# Editing a minibinder against a DUF1330 domain-containing protein

The target is a DUF1330 domain-containing protein from a Dehalococcoidia bacterium.

Target sequence: MAAYVLAQGRVEDREKLNQYLAGAGATLAPHNAKVLAFTEDPEVVEGEVPNNRFVLIEFPDVEMARAWYNSDGYAAVRGLRIESTPGTLVILEGMG

Starting binder sequence: QNLEEKIEKAMRLLQYLVREFRKSKDEELKKIVINFVKSFIRFLEQARREAEEDDGPDEELEGYIDFYLEIAEQYLRIIEKQ

Predicted starting complex, target first:
Amino acid sequence: MAAYVLAQGRVEDREKLNQYLAGAGATLAPHNAKVLAFTEDPEVVEGEVPNNRFVLIEFPDVEMARAWYNSDGYAAVRGLRIESTPGTLVILEGMG
Amino acid sequence: QNLEEKIEKAMRLLQYLVREFRKSKDEELKKIVINFVKSFIRFLEQARREAEEDDGPDEELEGYIDFYLEIAEQYLRIIEKQ
């Protein structure tokens, strides 16, 4: 059953974010991850949204999403995302 | 000016063009989007080769480029079906 990572935040340090992405990009394929959506200019339909960067990533299942998040490769760079782009990263289990 | 800025600007433009095509379904705009994303993919592939071949390969730059390359390739597949 597919799982989805939704990462969102406000970009505050572009150079540090790019360092994160450089390291994080290589972590996706080994975990069979697929970027389903990416934007830095979301359409706000309702409410006030402080975040300007959104990434939706599909994984084969929750276990793979957790393995990715806790992998050595991602762990080495995830602090850069948190520091550069404060926000949230959540795992959503698909309904099948 | 720098590579990352060019890639980021091109991605924003690509996403704008895709949005406009989806709103209008204009066949001429579809051709423009397809040509743009194909050119963007070629640009990314060249940048990827340069990052691989430089003295002291830049694995971080490779990963950065691969993120955008995967997205651009997805857009091409999706738009060609639409």

Nothing here is measured: all structures and effects on binding are computed predictions.

## Trial 1: Glu8Arg and Glu52Leu

In the starting binder, Glu8 on helix 1 hydrogen-bonds to target Asn18, while Glu52 on helix 2 has no lasting contact. With both edits, predicted binding goes up, and the variant becomes the template, the best design so far and the base for further edits.

Arg8 rests against target Arg14 despite their like charges, and Leu52 stays off the interface. Small packing gains and losses accompany them on helix 3, but the contacts do not explain the improvement.

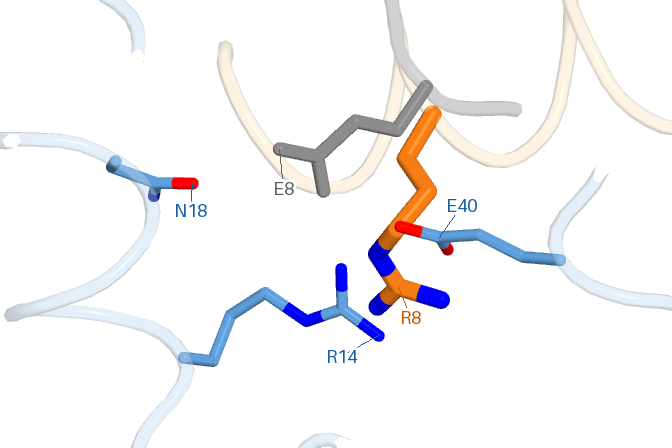
Glu8Arg, with the old side chain in gray, the new one in orange, and target Arg14, Asn18 and Glu40 in blue. Throughout, dashed lines are the polar contacts of just the one model drawn; the text counts only contacts that most of the models share.

## Trial 2: Arg12Asp and Gln15Thr

On binder helix 1, Arg12 has no regular partner and Gln15 hydrogen-bonds to the backbone of target Phe38. The predicted effect on binding is strongly unfavorable, and the template stands.

The variant cannot be placed reliably on the target. Threonine may be too short to reach the strand, or aspartate may be repelled by target Glu40 and Asp41.

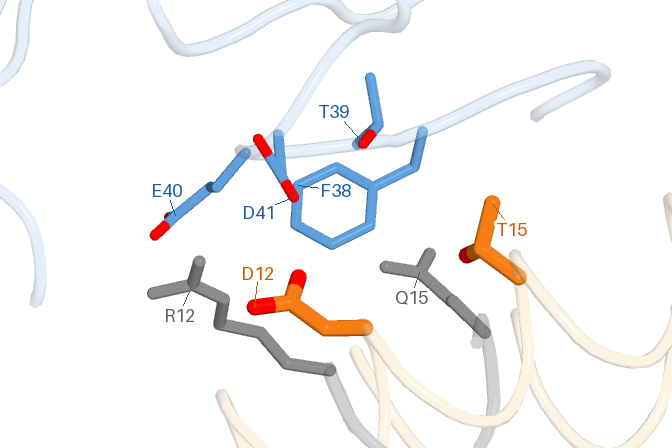
Gln15Thr and Arg12Asp with target Phe38, Thr39, Glu40 and Asp41.

## Trial 3: Arg12Lys, Gln15Asn, Glu70Tyr and Tyr75Phe

Of these binder residues, only Gln15 holds the target steadily, at the Phe38 backbone; Glu70 and Tyr75 sit on helix 3. The modelled interface is better than the template's, and all four edits carry forward.

Asn15 keeps the backbone bond and also meets target Thr39. Tyr70 packs against target Val35 and bonds to its backbone, Phe75 grazes target Phe38, and Lys12 stays free. Binder Glu4, Met11 and Arg19 also gain contacts, though helix 3 loses some near its start. The new aromatic anchor and a better-seated helix 1 may both contribute.

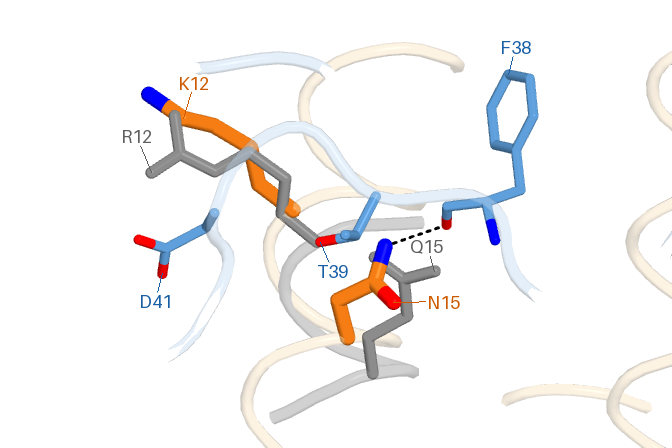
Gln15Asn and Arg12Lys with target Phe38, Thr39 and Asp41.

## Trial 4: Tyr70Asn and Ile78Met

Binder Tyr70 holds target Val35 by packing and a backbone hydrogen bond, while Ile78, further along helix 3, brushes target Leu36. Predicted binding falls sharply, and both edits are dropped.

Asn70 hardly reaches target Val35, and Met78 finds no steady partner. Loss of the ring's packing is a likely cause, and a new salt bridge from binder Arg19 to target Glu43 does not make up the difference.

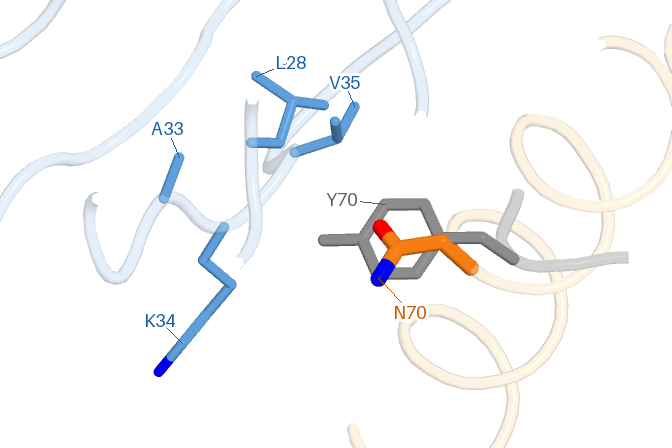
Tyr70Asn with target Leu28, Ala33, Lys34 and Val35.

## Trial 5: Arg48Lys and Phe67Met

Binder Arg48 lies off the interface on helix 2, and Phe67 on helix 3 sits against target Leu21 and Phe38. The computed effect on binding is favorable, so both edits join the template.

Lys48 makes no lasting contact. Met67 lies along the target helix at Leu21, Gly25 and Leu28, while binder Tyr70 gives up its backbone bond and gains target Leu28 and Ala29. Flexible methionine probably fits the shallow surface around the glycine better than a rigid ring does.

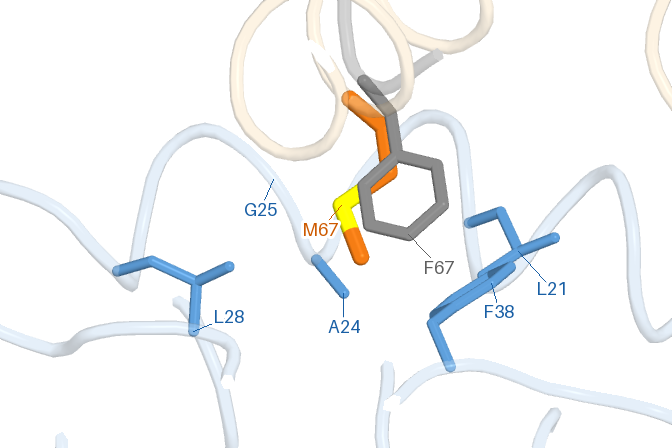
Phe67Met with target Leu21, Ala24, Gly25, Leu28 and Phe38.

## Trial 6: Glu4Leu, Tyr64Phe and Ile71Tyr

Binder Glu4 on helix 1 hydrogen-bonds to target Asn18. On helix 3, Tyr64 covers target Asn18, Leu21 and Ala22, and Ile71 meets target Val35 and Phe38. The predicted interface is far worse than that of the template, which stays.

No dependable bound arrangement emerges. Tyrosine may be too bulky at position 71, although removing polar groups at positions 4 and 64 could also matter.

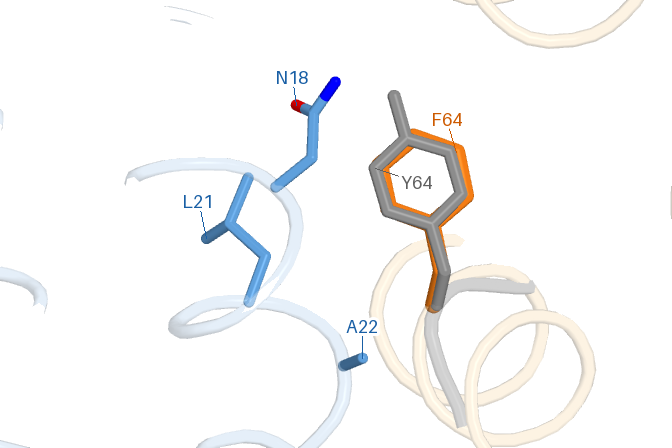
Tyr64Phe, with the variant laid onto the earlier design's pose, beside target Asn18, Leu21 and Ala22.

## Trial 7: Met11Leu and Gln74Glu

Binder Met11 on helix 1 leans on target Phe38, and Gln74 on helix 3 skims target Ala33, Lys34 and Val35. Predicted binding goes down, and neither edit is kept.

Leu11 still meets target Phe38, while Glu74 only grazes target Val35. A carboxylate cannot donate a hydrogen bond to backbone carbonyls, so it may suit this strand less well than an amide.

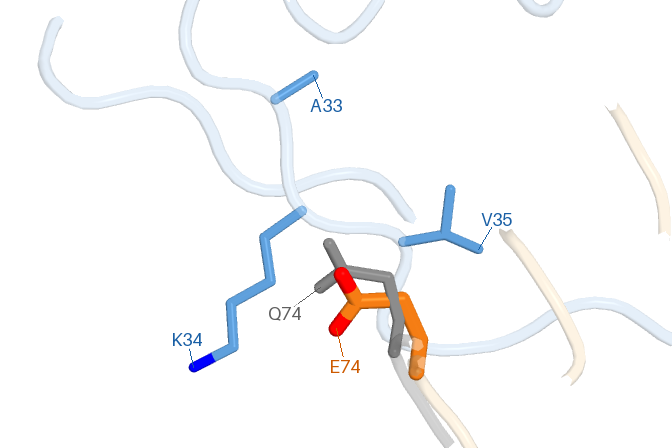
Gln74Glu with target Ala33, Lys34 and Val35.

## Trial 8: Glu4Arg, Glu60Leu, Tyr68Met and Ile71Leu

Binder Glu4 bonds to target Asn18, and Glu60, early in helix 3, brushes target Gln19 and Ala22. Binder Tyr68 and Ile71 share target Phe38 and also touch its Leu21 and Val35, respectively. The expected effect on binding is very unfavorable, leaving the template unchanged.

Neither Met68 nor Leu71 reaches target Phe38, Arg4 touches target Asn18 without bonding, and Leu60 adds little. Uncovering the phenylalanine ring plausibly accounts for much of the loss.

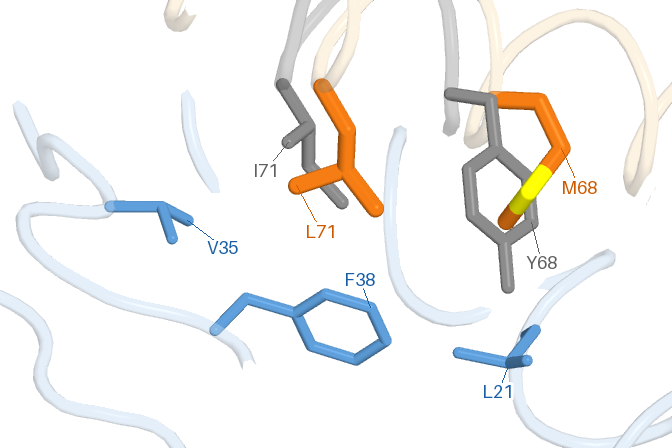
Ile71Leu and Tyr68Met with target Leu21, Val35 and Phe38.

## Trial 9: Glu60Phe and Gln74Asn

Both binder residues make only glancing contact, Glu60 with target Gln19 and Ala22, and Gln74 with target Ala33 through Val35. The modelled interface improves on the template's, and both edits are kept.

Phe60 spreads over target Asn18, Gln19 and Ala22. Asn74 packs against target Lys34 and hydrogen-bonds to the Val35 backbone. Although binder Glu4 loses its hydrogen bond, the broad ring and short amide seem to secure helix 3 toward both ends.

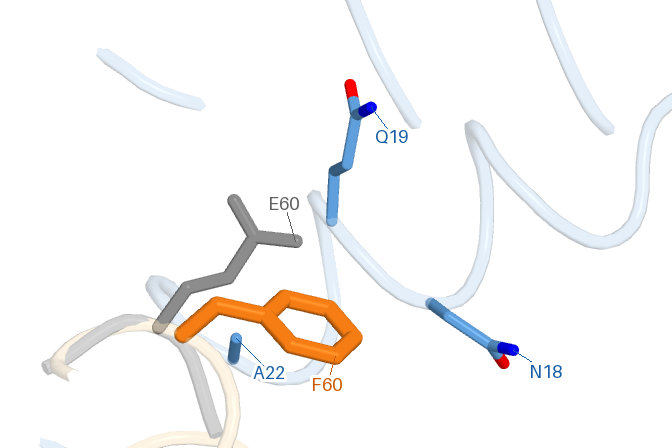
Glu60Phe with target Asn18, Gln19 and Ala22.

## Trial 10: Glu4Gln, Phe60Leu, Asn74Asp and Phe75Trp

Binder Phe60 and Asn74 hold the contacts just described, Glu4 grazes target Asn18, and Phe75 rests on target Val35 and Ala37. Predicted binding is about level with the template, which remains in place.

Leu60 retains only target Ala22, and Asp74 loses the backbone bond. However, Trp75 bonds to that same target Val35 backbone and covers Ala37 and Phe38, while Gln4 settles against target Asn18. Gains and losses may cancel.

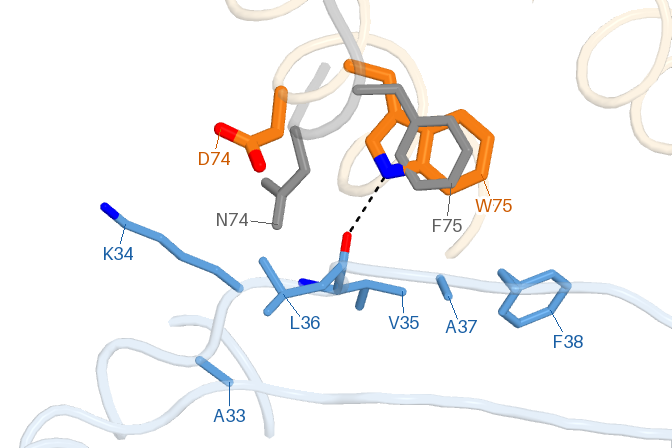
Phe75Trp and Asn74Asp with target Ala33 through Phe38.

## Trial 11: Asn15His, Tyr64His and Ile71Gln

Binder Asn15 bonds to the target's Phe38 backbone, Tyr64 covers target Asn18, Leu21 and Ala22, and Ile71 contacts target Val35 and Phe38. The predicted effect on binding is severely unfavorable, and the edits are discarded.

The variant's position on the target is uncertain. Burying polar glutamine against a hydrophobic patch may be costly, but either histidine could share the blame.

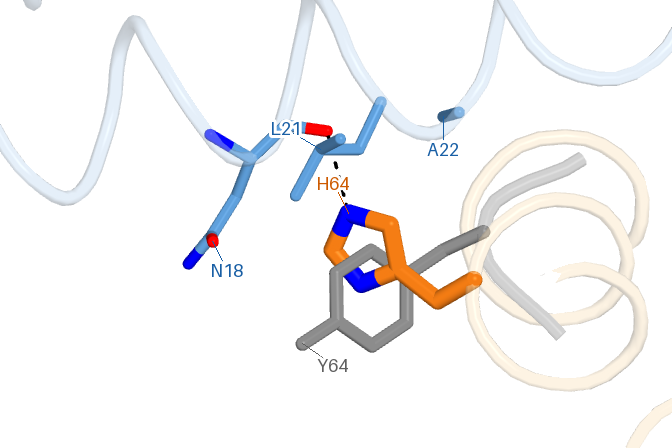
Tyr64His with target Asn18, Leu21 and Ala22.

## Trial 12: Arg22His and Arg77Glu

Neither binder Arg22 on helix 1 nor Arg77 on helix 3 touches the target consistently. The computed interface is better than the template's, and both edits carry forward.

His22 and Glu77 also stay off the target, so the contacts offer no explanation. Reduced positive charge might act indirectly.

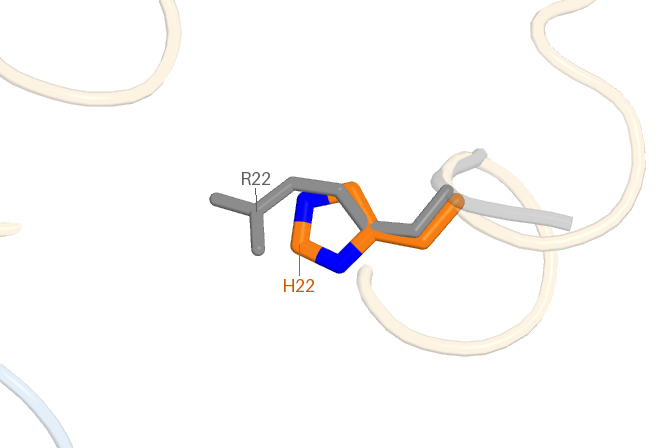
Arg22His, with no target residue near enough to be drawn.

## Trial 13: Lys12Arg and Phe75Trp

Binder Lys12 just reaches target Asp41, and Phe75 lies against target Val35 and Ala37. Predicted binding is essentially flat, so the template stays.

Arg12 forms a salt bridge with target Asp41, and Trp75 again bonds to the target's Val35 backbone. Meanwhile binder Tyr68 loses target Leu21, and binder Asn74 loses target Lys34. Lost packing and the cost of stripping water from polar groups may offset the new bonds.

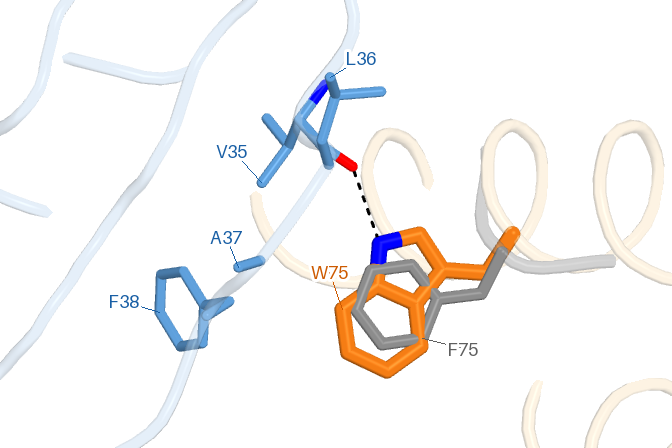
Phe75Trp with target Val35, Leu36, Ala37 and Phe38.

## Trial 14: Ala51Val, Glu62Ile and Ile71Val

Binder Ala51 on helix 2 and Glu62 on helix 3 are outside the interface, while Ile71 meets target Val35 and Phe38. The modelled effect on binding is favorable, and all three edits enter the template.

Val71 keeps both partners, and Val51 and Ile62 gain none. Binder Asn15 picks up packing with target Thr39, as does binder Asn74 with target Val35, though binder Tyr68 and Phe75 lose some. The smaller valine may allow closer seating, or the other edits may help through the binder's fold.

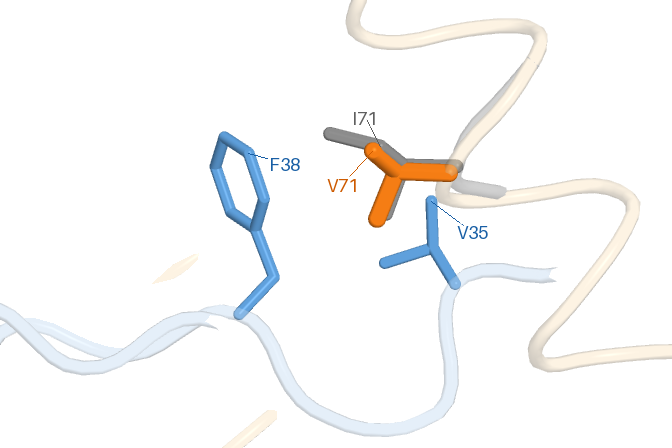
Ile71Val with target Val35 and Phe38.

## Trial 15: Arg19Ile and Phe60Tyr

Binder Arg19 on helix 1 hydrogen-bonds to the backbone of target Asp41, and Phe60 covers target Asn18, Gln19 and Ala22. The predicted interface roughly equals the template's, and the edits are not adopted.

Tyr60 covers the same patch, suggesting that either ring serves. Ile19 lets go of the loop, but a new salt bridge from binder Lys12 to target Asp41 may compensate.

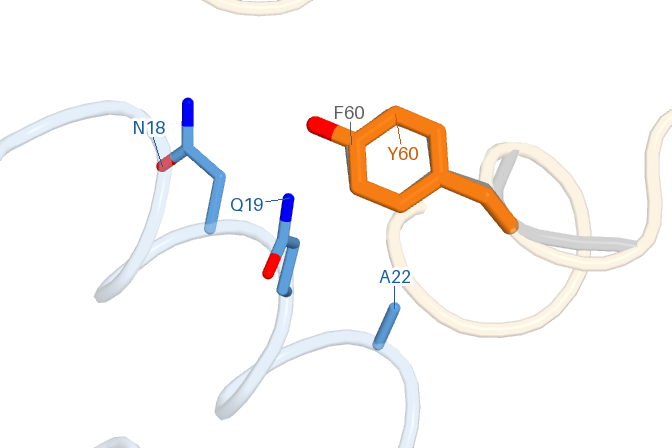
Phe60Tyr with target Asn18, Gln19 and Ala22.

## Trial 16: Glu4Asp and Arg8Tyr

Binder Glu4 lightly touches target Asn18, and Arg8 lies against target Arg14. Predicted binding drops, and the template is retained.

Asp4 hydrogen-bonds to target Asn18, and Tyr8 meets target Arg14 without a charge conflict, so the local contacts do not explain the decline. It may arise on helix 3, where packing shifts and binder Tyr64 and Met67 lose target Leu21 and Ala24, respectively.

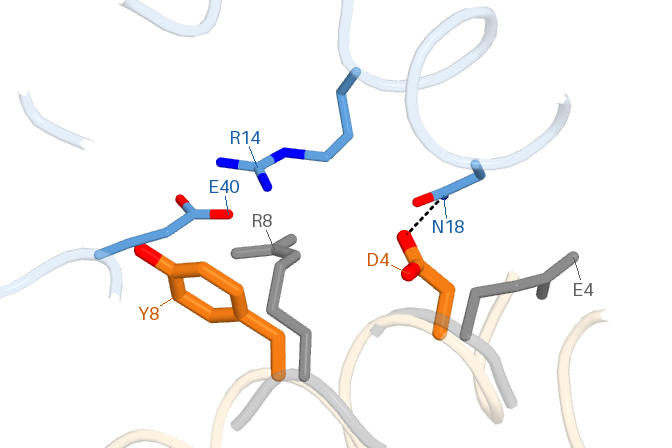
Arg8Tyr and Glu4Asp with target Arg14, Asn18 and Glu40.

## Trial 17: Arg8Tyr, Lys12Tyr, Asn15Met and Phe60Leu

Binder Arg8 touches target Arg14, Lys12 grazes target Asp41, Asn15 holds the target's Phe38 backbone and Thr39, and Phe60 spans target Asn18, Gln19 and Ala22. The computed effect on binding is strongly unfavorable, and no edit is kept.

Tyr8 bonds to target Glu40 and Tyr12 rests on target Asp41, but Met15 cannot make the backbone bond and Leu60 keeps only target Ala22. Those losses probably outweigh the added loop contacts.

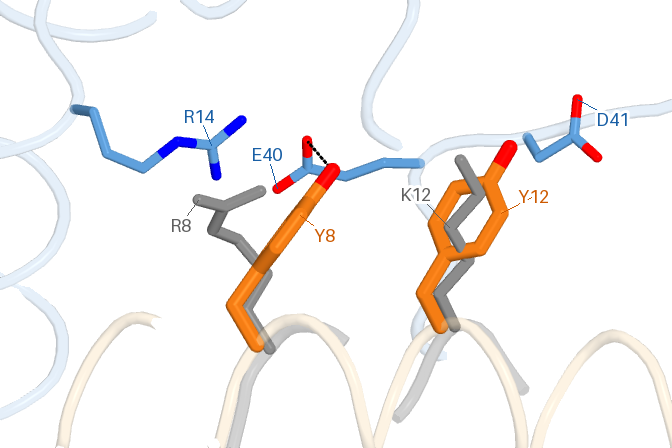
Arg8Tyr and Lys12Tyr with target Arg14, Glu40 and Asp41.

## Trial 18: Val71Ile and Phe75Tyr

Both edits restore starting residues. Binder Val71 contacts target Val35 and Phe38, and Phe75 contacts target Ala37 and Phe38. The modelled interface is about as good as that of the template, which stands.

Ile71 keeps the same partners, and Tyr75 adds a bond to the target's Phe38 backbone, while binder Asn15 loses target Thr39. These conservative swaps appear to be tolerated together.

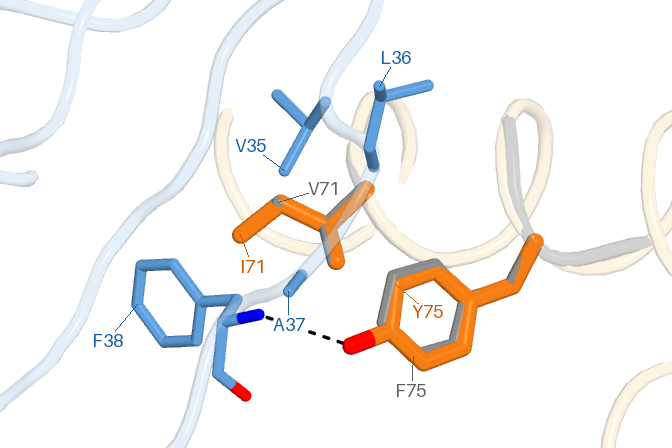
Phe75Tyr and Val71Ile with target Val35, Leu36, Ala37 and Phe38.

## What this target wants from a binder

The best design overall is the template from trial 14, with a confidently modelled interface and far better predicted binding than the start.

Final binder sequence: QNLEEKIRKAMKLLNYLVREFHKSKDEELKKIVINFVKSFIRFLEQAKREVLEDDGPDEFLIGYIDMYLYVAENFLEIIEKQ

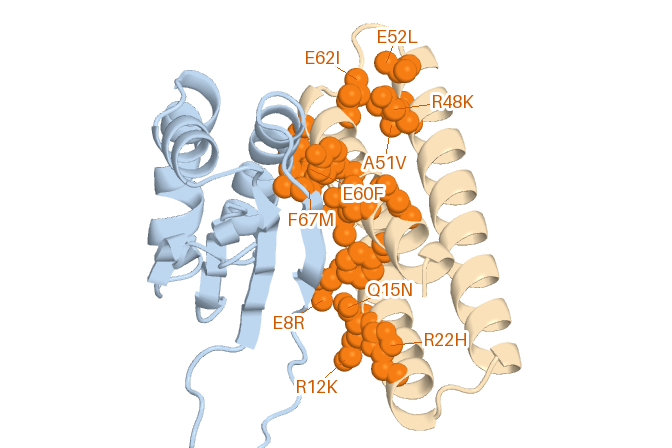
The final complex, with the target in pale blue, the binder in pale orange and side chains that differ from the start as orange spheres.

The predictions favor a largely hydrophobic face on binder helix 3. Against the target helix, that means an aromatic ring at position 60, tyrosine at 64, flexible methionine at 67 and tyrosine at 70. Against the strand, it means tyrosine at 68 and valine or isoleucine at 71 covering target Phe38, with any of the three large aromatics at 75 and isoleucine at 78.

They also favor short amides that bond to the target's backbone: binder Asn15 to target Phe38, and binder Asn74 to target Val35. Binder Arg8, Met11 and Arg19 complete the helix 1 contacts, though the last seems replaceable.

Predicted binding suffers in variants with threonine, histidine or methionine at binder position 15, without the ring at 68 or 70, or with tyrosine, leucine or glutamine at 71. Extra salt bridges to the target's acidic loop bring no evident gain. Because every trial combines edits, these preferences for single positions remain inferences.